A binder for this site on the eukaryotic large ribosomal subunit protein uL11 faced a mixed chemical problem. The surface spans strands, helices and loops, and its nonpolar side chains lie among charged groups that are costly to remove from water without a partner.

The target sequence was: MPPKFDPSQVVDVYVRVTGGEVGAASSLAPKIGPLGLSPKKIGEDIAKETANDWKGLRVTVKLTVQNRQAKVSVVPSAAALVIKALKEPERDRKKTKNIKHSGHISLDDVIEIAKIMKHRSMAKELAGTVKEILRTCVSVGCTVDGKDPKDLQQEIADGDVEIPLD

The starting design, a helical minibinder of 63 residues, was: SERERRVWEILDEMKELAQNGDEKLFWEKYEELKRVSGGNEFYIDYAFQLYDDHMEEYRRRNQ

The predicted pose of the binder on its target:
């Protein structure tokens, strides 16, 4: 009886992890066990790949699976880049997971993040990508140039704030 | 674009599902997100952020 899937086909699997941490094998097993992968080995590979630049940040990892092997790559994360750019006091993650970030980021920083992310954005122009990064700032809970990110999104849409074309 | 508009509609629905603790429907909608976005990682990452931000809050309130 042939298997449910063709191992020679490339399959991308996305997982959400905390950078540098070896996740529980039980959380990976349902997603990758049927593909013939070792949850323990893949968990160690993920921790290694996320340890240097993403330690302690929630990030998305892509597993590119072919022939029962997986290549681990970190998806560039708008939220993680925003959080790295924030100017805020060290917070205690162990006490509360849902505290919004009280820090701030500059519009120039948002534009730089948008440039990094532009090739992945469906927006036609950089200004569109900037508005998408501002939606990320809303979710993170930070201010941008001392303003609510929603207000800045509207100002860009109205033409009151100009974003470079590139 | 129409595709970009549809992607953000899906993401807004996913936010509401996460806020209400509808985990099964959230992951079903995630599969639609992948299809409509063509597997675009920008939006896939955003969807995982929605889960982290809202579904975990729901669980904490209901424990």
């Amino acid at each position: 009886m042939p298997p449910k899937f063709d191992p020679s086909q490339v399959v991308d699997v996305y997982v959400r992890v905390t950078g540098g941490e070896v996740g529980a094998a039980s959380s990976l097993a349902p997603k990758i066990g049927p593909l013939g992968l070792s949850p323990k080995k893949i968990g160690e590979d993920i921790a290694k790949e996320t340890a240097n630049d993403w330690k302690g940040l929630r990030v998305t990892v892509k597993l590119t699976v072919q022939n029962r092997q997986a290549k681990v790559s970190v998806v560039p994360s708008a939220a993680a880049l925003v959080i790295k750019a924030l100017k805020e006091p060290e917070r205690d993650r162990k006490k509360t997971k849902n505290i919004k970030h009280s820090g701030h980021i500059s519009l120039d920083d948002v534009i730089e993040i948008a440039k990094i992310m532009k090739h992945r954005s469906m927006a036609k122009e950089l200004a569109g990508t900037v508005k998408e990064i501002l939606r990320t700032c809303v979710s993170v809970g930070c201010t941008v140039d001392g303003k609510d990110p929603k207000d800045l999104q509207q100002e860009i849409a109205d033409g009151d704030v100009e974003i470079p074309l590139d | 674009s129409e595709r970009e508009r549809r992607v953000w509609e899906i993401l807004d629905e996913m936010k509401e599902l996460a806020q209400n603790g509808d985990e099964k429907l959230f992951w079903e909608k995630y599969e639609e997100l992948k299809r409509v976005s063509g597997g675009n990682e920008f939006y896939i990452d955003y969807a995982f952020q929605l889960y982290d931000d809202h579904m975990e809050e729901y669980r904490r309130r209901n424990q």

All structures were predicted, and every judgement of binding was drawn from them rather than from experiment. Each step modified the best design so far, called the baseline, and was compared with it.

## Step 1: E41H/E57D

The double substitution E41H/E57D, in helix 3, ranked worse. Glu41 had hydrogen-bonded to target Tyr14 and formed salt bridges with Lys62 and Arg120, whereas histidine only packed on Tyr14. Asp57 lost the contact with target Asn98, and binder Asp45 lost its bonds to Arg16 and Ser77. Lost charge pairing was a plausible cause, although neither substitution was isolated.

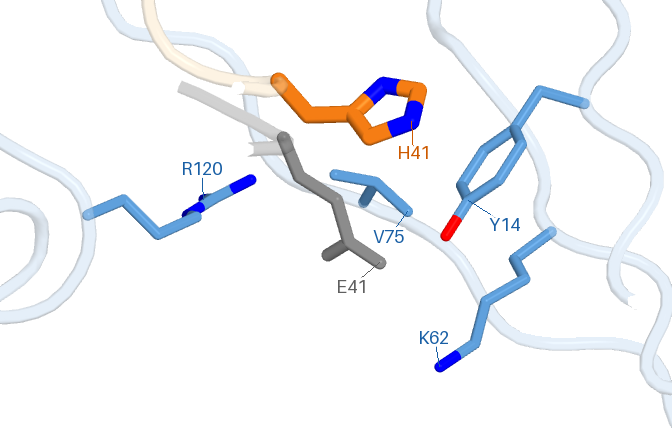
E41H is shown with target Tyr14, Lys62, Val75 and Arg120, the old side chain in gray, the new in orange and the target in blue. Dashes in these pictures mark polar contacts in a single prediction; the text goes by what most predictions agree on, which may be fewer bonds.

## Step 2: D45Q

D45Q was predicted to destabilize the complex. From helix 3, Asp45 had paired with target Arg16 and hydrogen-bonded to Thr60 and Ser77. Neutral glutamine kept the Ser77 bond and packed on Val75, which apparently did not repay the lost salt bridge and Thr60 bond.

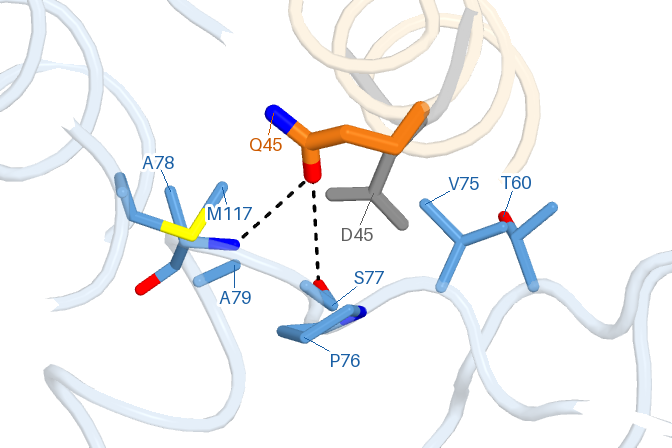
D45Q is shown with target Thr60, Val75 and Ser77.

## Step 3: E41V/Q49I

E41V/Q49I ranked far worse. These nonpolar side chains removed the groups through which Glu41 had paired with target Lys62 and Arg120 and Gln49 had bonded to target Ser139. The variant could not be placed reliably, so its contacts were unknown.

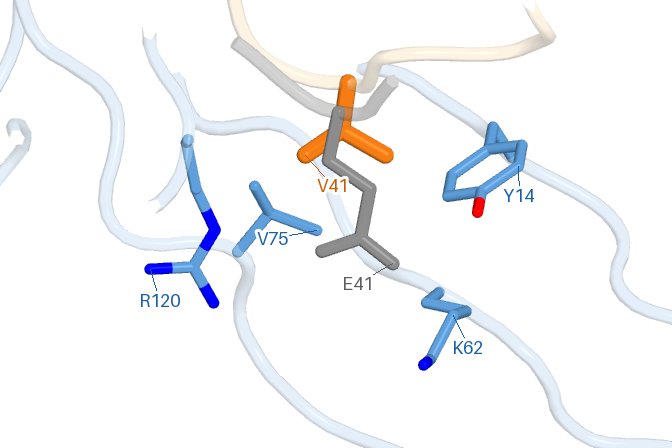
E41V is shown beside target Tyr14, Lys62 and Arg120.

## Step 4: E41W/I44V

With E41W/I44V, the design was predicted to bind far worse. Both original residues had rested on target Tyr14. Tryptophan exchanged a charge for bulk and valine shortened a packing side chain, but the binding orientation was too uncertain to show what mattered.

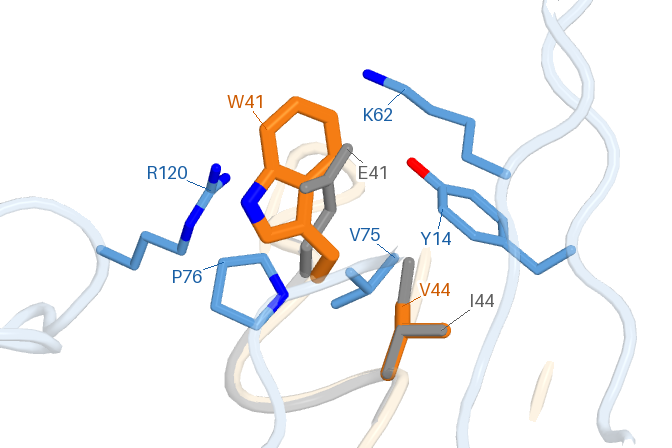
E41W/I44V is overlaid on the earlier pose, near target Tyr14, Lys62 and Val75.

## Step 5: F42Y

F42Y left the ranking essentially unchanged and was not retained. Phe42, in helix 3, had packed among target Met117, Arg120, Glu132 and Ile133. Tyrosine traded Ile133 for Ser121 and hydrogen-bonded to Glu132, while binder Tyr43 stopped packing on that glutamate. Gains and losses seemed to cancel.

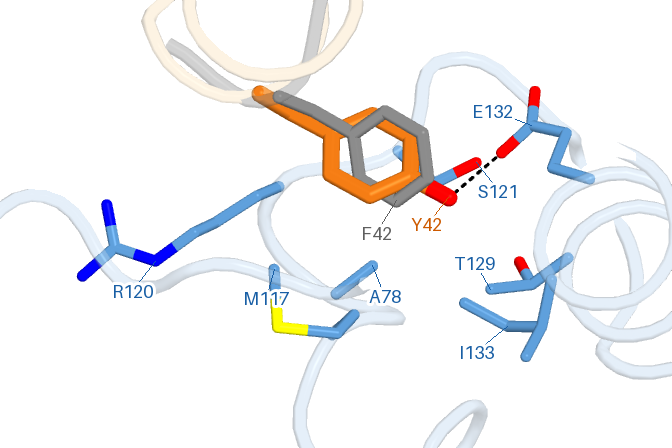
F42Y is shown among target Met117, Ser121, Glu132 and Ile133.

## Step 6: F42D

At the same position, F42D ranked worse. Aspartate only grazed target Pro76 and Met117, and the binder shifted, with Arg3 and Val7 leaving target Met122 and Trp8 losing its bond to target Glu132. A small carboxylate presumably could not replace a ring that helped seat the binder.

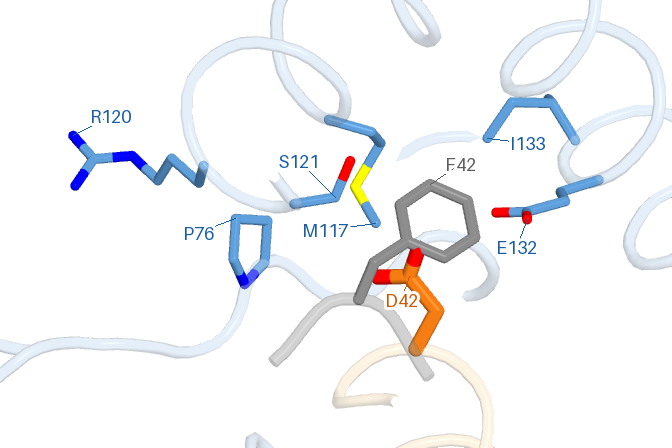
F42D is shown with target Pro76, Met117 and Glu132.

## Step 7: D45E

The D45E variant was predicted to bind about as well as the baseline, which stayed in place. Glutamate preserved the salt bridge to target Arg16 and the Ser77 hydrogen bond, exchanging Thr60 for Val75. Since the similarly sized glutamine had fared worse, charge appeared more important here than length.

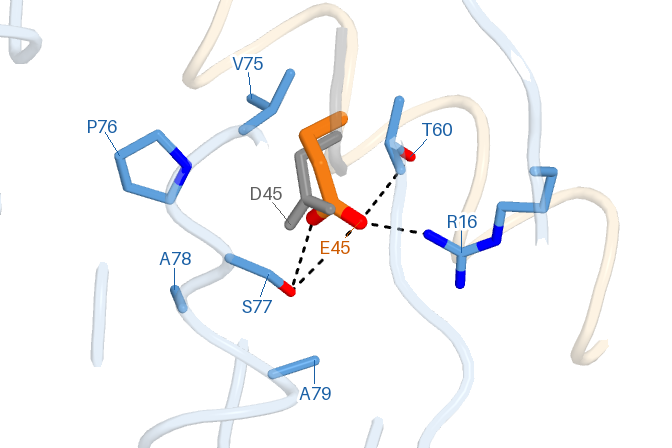
D45E is shown with target Arg16, Thr60, Val75 and Ser77.

## Step 8: E56L

E56L made no appreciable difference to the ranking and was set aside. Glu56, late in helix 3, had only brushed target Asn98, and leucine found no consistent partner, as might be expected at the margin of an interface.

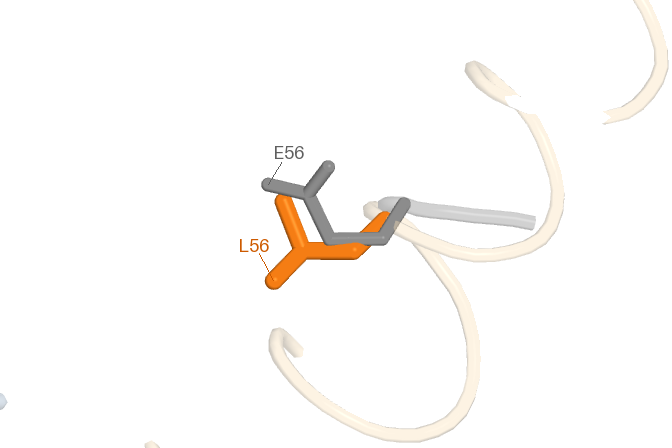
E56L is shown with no target residue near enough to draw.

## Step 9: Q49T

Q49T was predicted to stabilize the complex and entered the baseline. Threonine maintained the packing of helix 3 on target Ala79 but hydrogen-bonded to Arg16 instead of Ser139. Its short side chain may have reinforced the polar network around that arginine, already paired with binder Asp45 and Asp52.

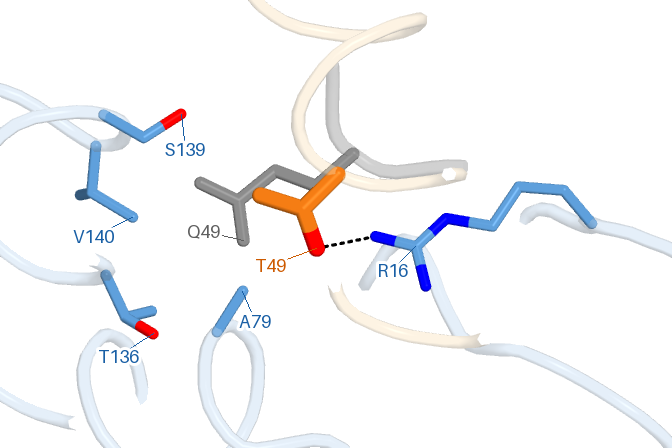
Q49T is shown with target Arg16, Ala79 and Ser139.

## Step 10: F42W/D45T

Against this baseline, F42W/D45T ranked far worse. Tryptophan reached target Ala78 but left Glu132 and Ile133. Thr45 packed on target Thr60, Val75 and Ser77 without any of aspartate's polar bonds, and binder Thr49 also lost its bond to Arg16. Disruption around the arginine probably contributed, though the larger ring may have shared the blame.

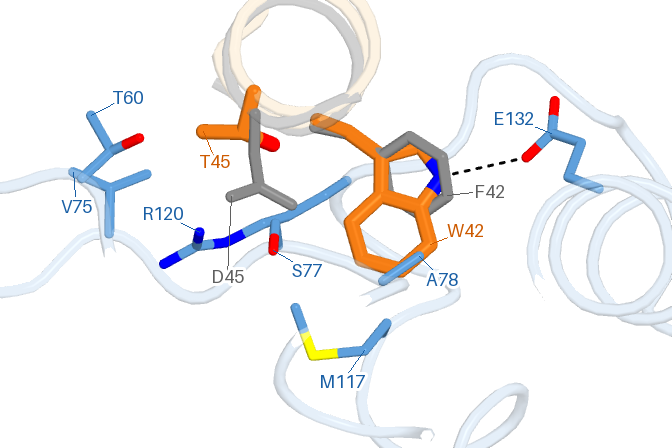
F42W/D45T is shown with target Thr60, Ser77, Ala78 and Met117.

## Step 11: T49I

T49I was predicted to destabilize the complex greatly. Isoleucine still packed on target Ala79 but could not hydrogen-bond to Arg16, and new packing elsewhere did not compensate. The result suggested that the hydroxyl mattered, or that extra nonpolar bulk suited this polar neighbourhood poorly.

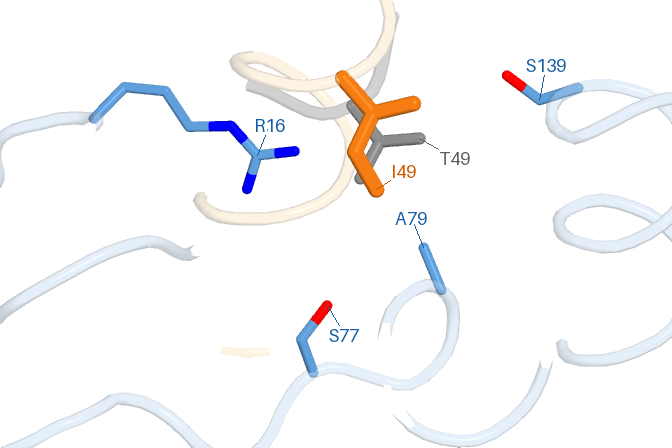
T49I is shown beside target Arg16, Ser77 and Ala79.

## Step 12: G39Q/H54Y

G39Q/H54Y ranked better, and both substitutions were carried forward. Gln39, in the loop before helix 3, packed on target Tyr14, and Tyr54, within that helix, packed on target Ser139, where the old residues had made only glancing contact. Binder Glu41 also regained its salt bridge to Arg120. Fuller coverage may have helped, but neither substitution could be credited alone.

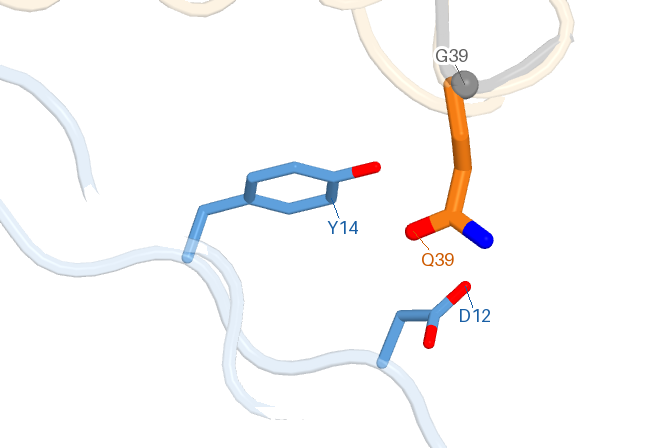
G39Q is shown with target Asp12 and Tyr14.

## Step 13: E4H/F48I

The E4H/F48I variant was predicted to bind worse. In helix 1, His4 replaced a like-charge approach to target Glu132 with a hydrogen bond and added packing on Ala123. In helix 3, Ile48 kept target Tyr14 and Arg16 but lost the Val15 and Thr60 contacts of phenylalanine. That loss may have outweighed any benefit from histidine.

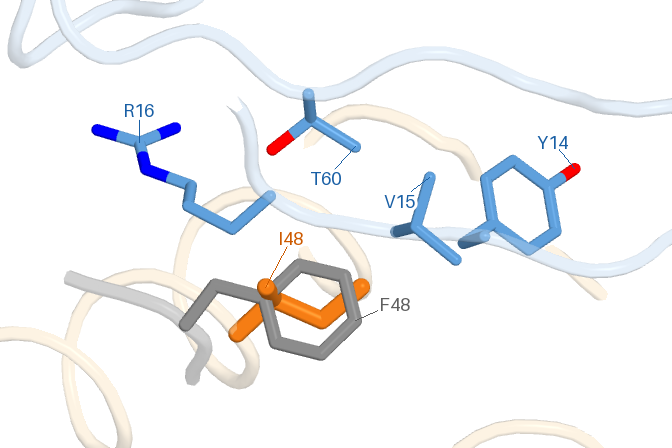
F48I is shown against target Tyr14, Val15, Arg16 and Thr60.

## Step 14: I44L

I44L ranked about level with the baseline and was not adopted. Both isomers packed from helix 3 onto target Tyr14, so this contact seemed indifferent to where the side chain branched.

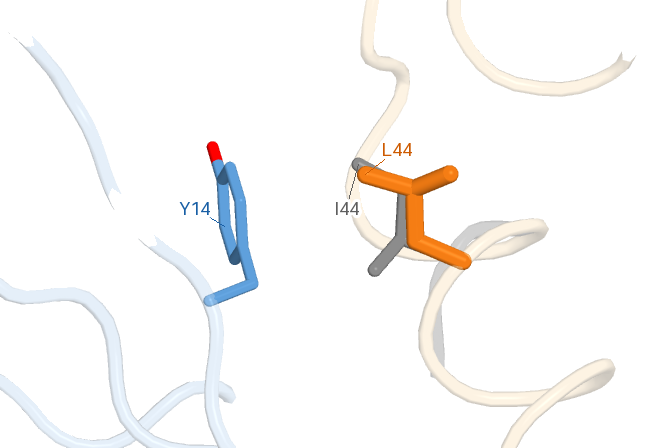
I44L is shown beside target Tyr14.

## Step 15: D12P/E41D

D12P/E41D ranked far worse. Proline removed the salt bridge from binder Asp12 to target Arg135 and, lacking a backbone amide hydrogen, may have disturbed helix 1. Asp41 still paired with target Arg120 but lost Lys62 and the hydrogen bond to Tyr14, consistent with its shorter reach. The two effects could not be separated.

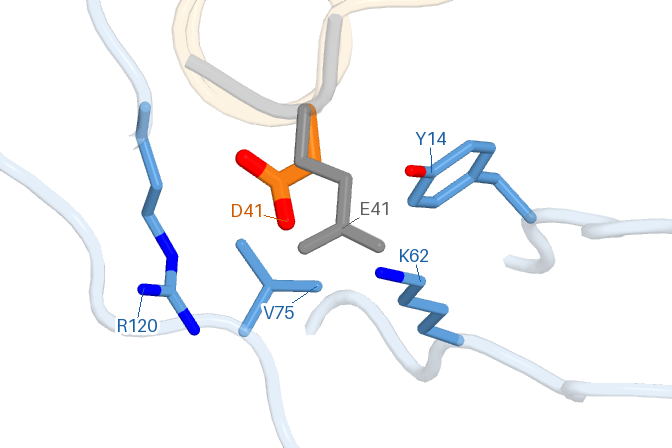
E41D is shown with target Tyr14, Lys62 and Arg120.

## Step 16: F48L

F48L was predicted to destabilize the complex. Phenylalanine had spanned target Tyr14, Val15, Arg16 and Thr60, whereas leucine reached only Tyr14. Like the earlier isoleucine variant, this suggested that a broad, flat ring covered these strands better than a branched chain.

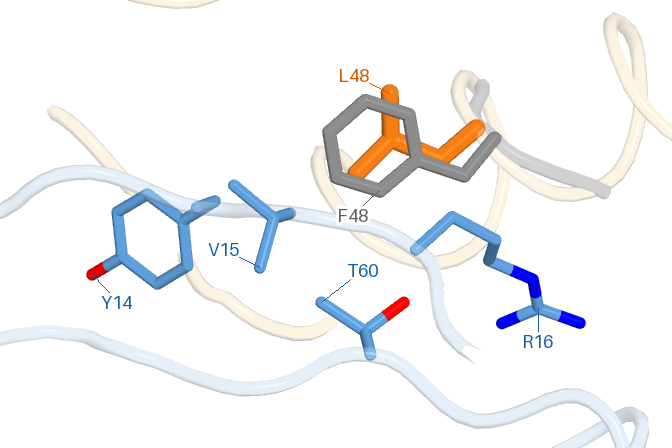
F48L is shown against target Tyr14, Val15, Arg16 and Thr60.

## Step 17: E4R

With E4R, the design was predicted to bind better, and the substitution was kept. Glu4 had placed a negative charge near target Glu132. Arginine formed a salt bridge there, retained the packing on Met122 and added Ala123, probably gaining by turning repulsion into attraction.

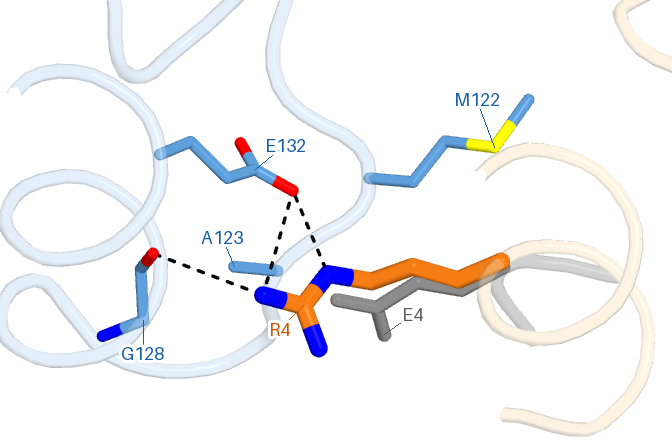
E4R is shown with target Met122, Ala123 and Glu132.

## The resulting interface

The best design combined E4R/G39Q/Q49T/H54Y, ranked far better than the start and had a confidently predicted interface.

Its sequence was: SERRRRVWEILDEMKELAQNGDEKLFWEKYEELKRVSGQNEFYIDYAFTLYDDYMEEYRRRNQ

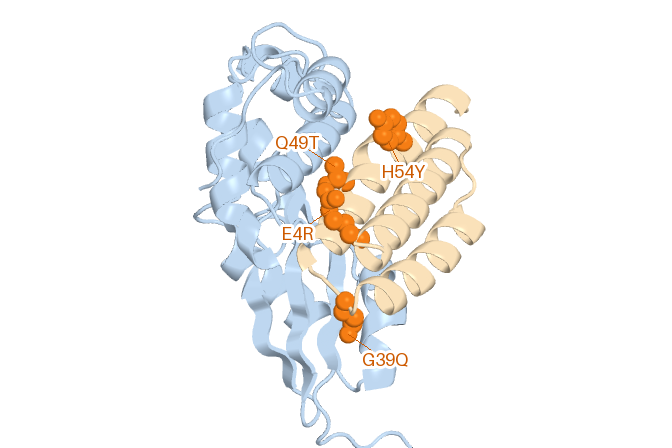
The final complex is shown with the target in pale blue, the binder in pale orange and the substituted side chains as orange spheres.

The predictions favored an interface carried mainly by binder helix 3. Around target Arg16, they preferred a carboxylate of either length at position 45 and a small hydrogen-bonding threonine at 49, alongside Asp52. They also favored phenylalanine at 48 across the target strands, phenylalanine or tyrosine at 42 against target Met117, and isoleucine or leucine at 44. Glutamate at 41, near target Tyr14 and Lys62, was supported only by paired substitutions, as were binder Gln39 and Tyr54, and the packing of Gln39 did not persist in the final model.

On helix 1, the predictions favored arginine at position 4, opposite target Glu132. Binder Arg3, Val7, Trp8 and Asp12, together with Tyr43 from helix 3, covered target Met122, Glu132 and Arg135, although none was varied alone. The changes to avoid, by the same computed evidence, were neutralizing position 45, placing isoleucine at 49, removing the rings at 42 or 48 and, less certainly, replacing Glu41 or introducing proline into helix 1.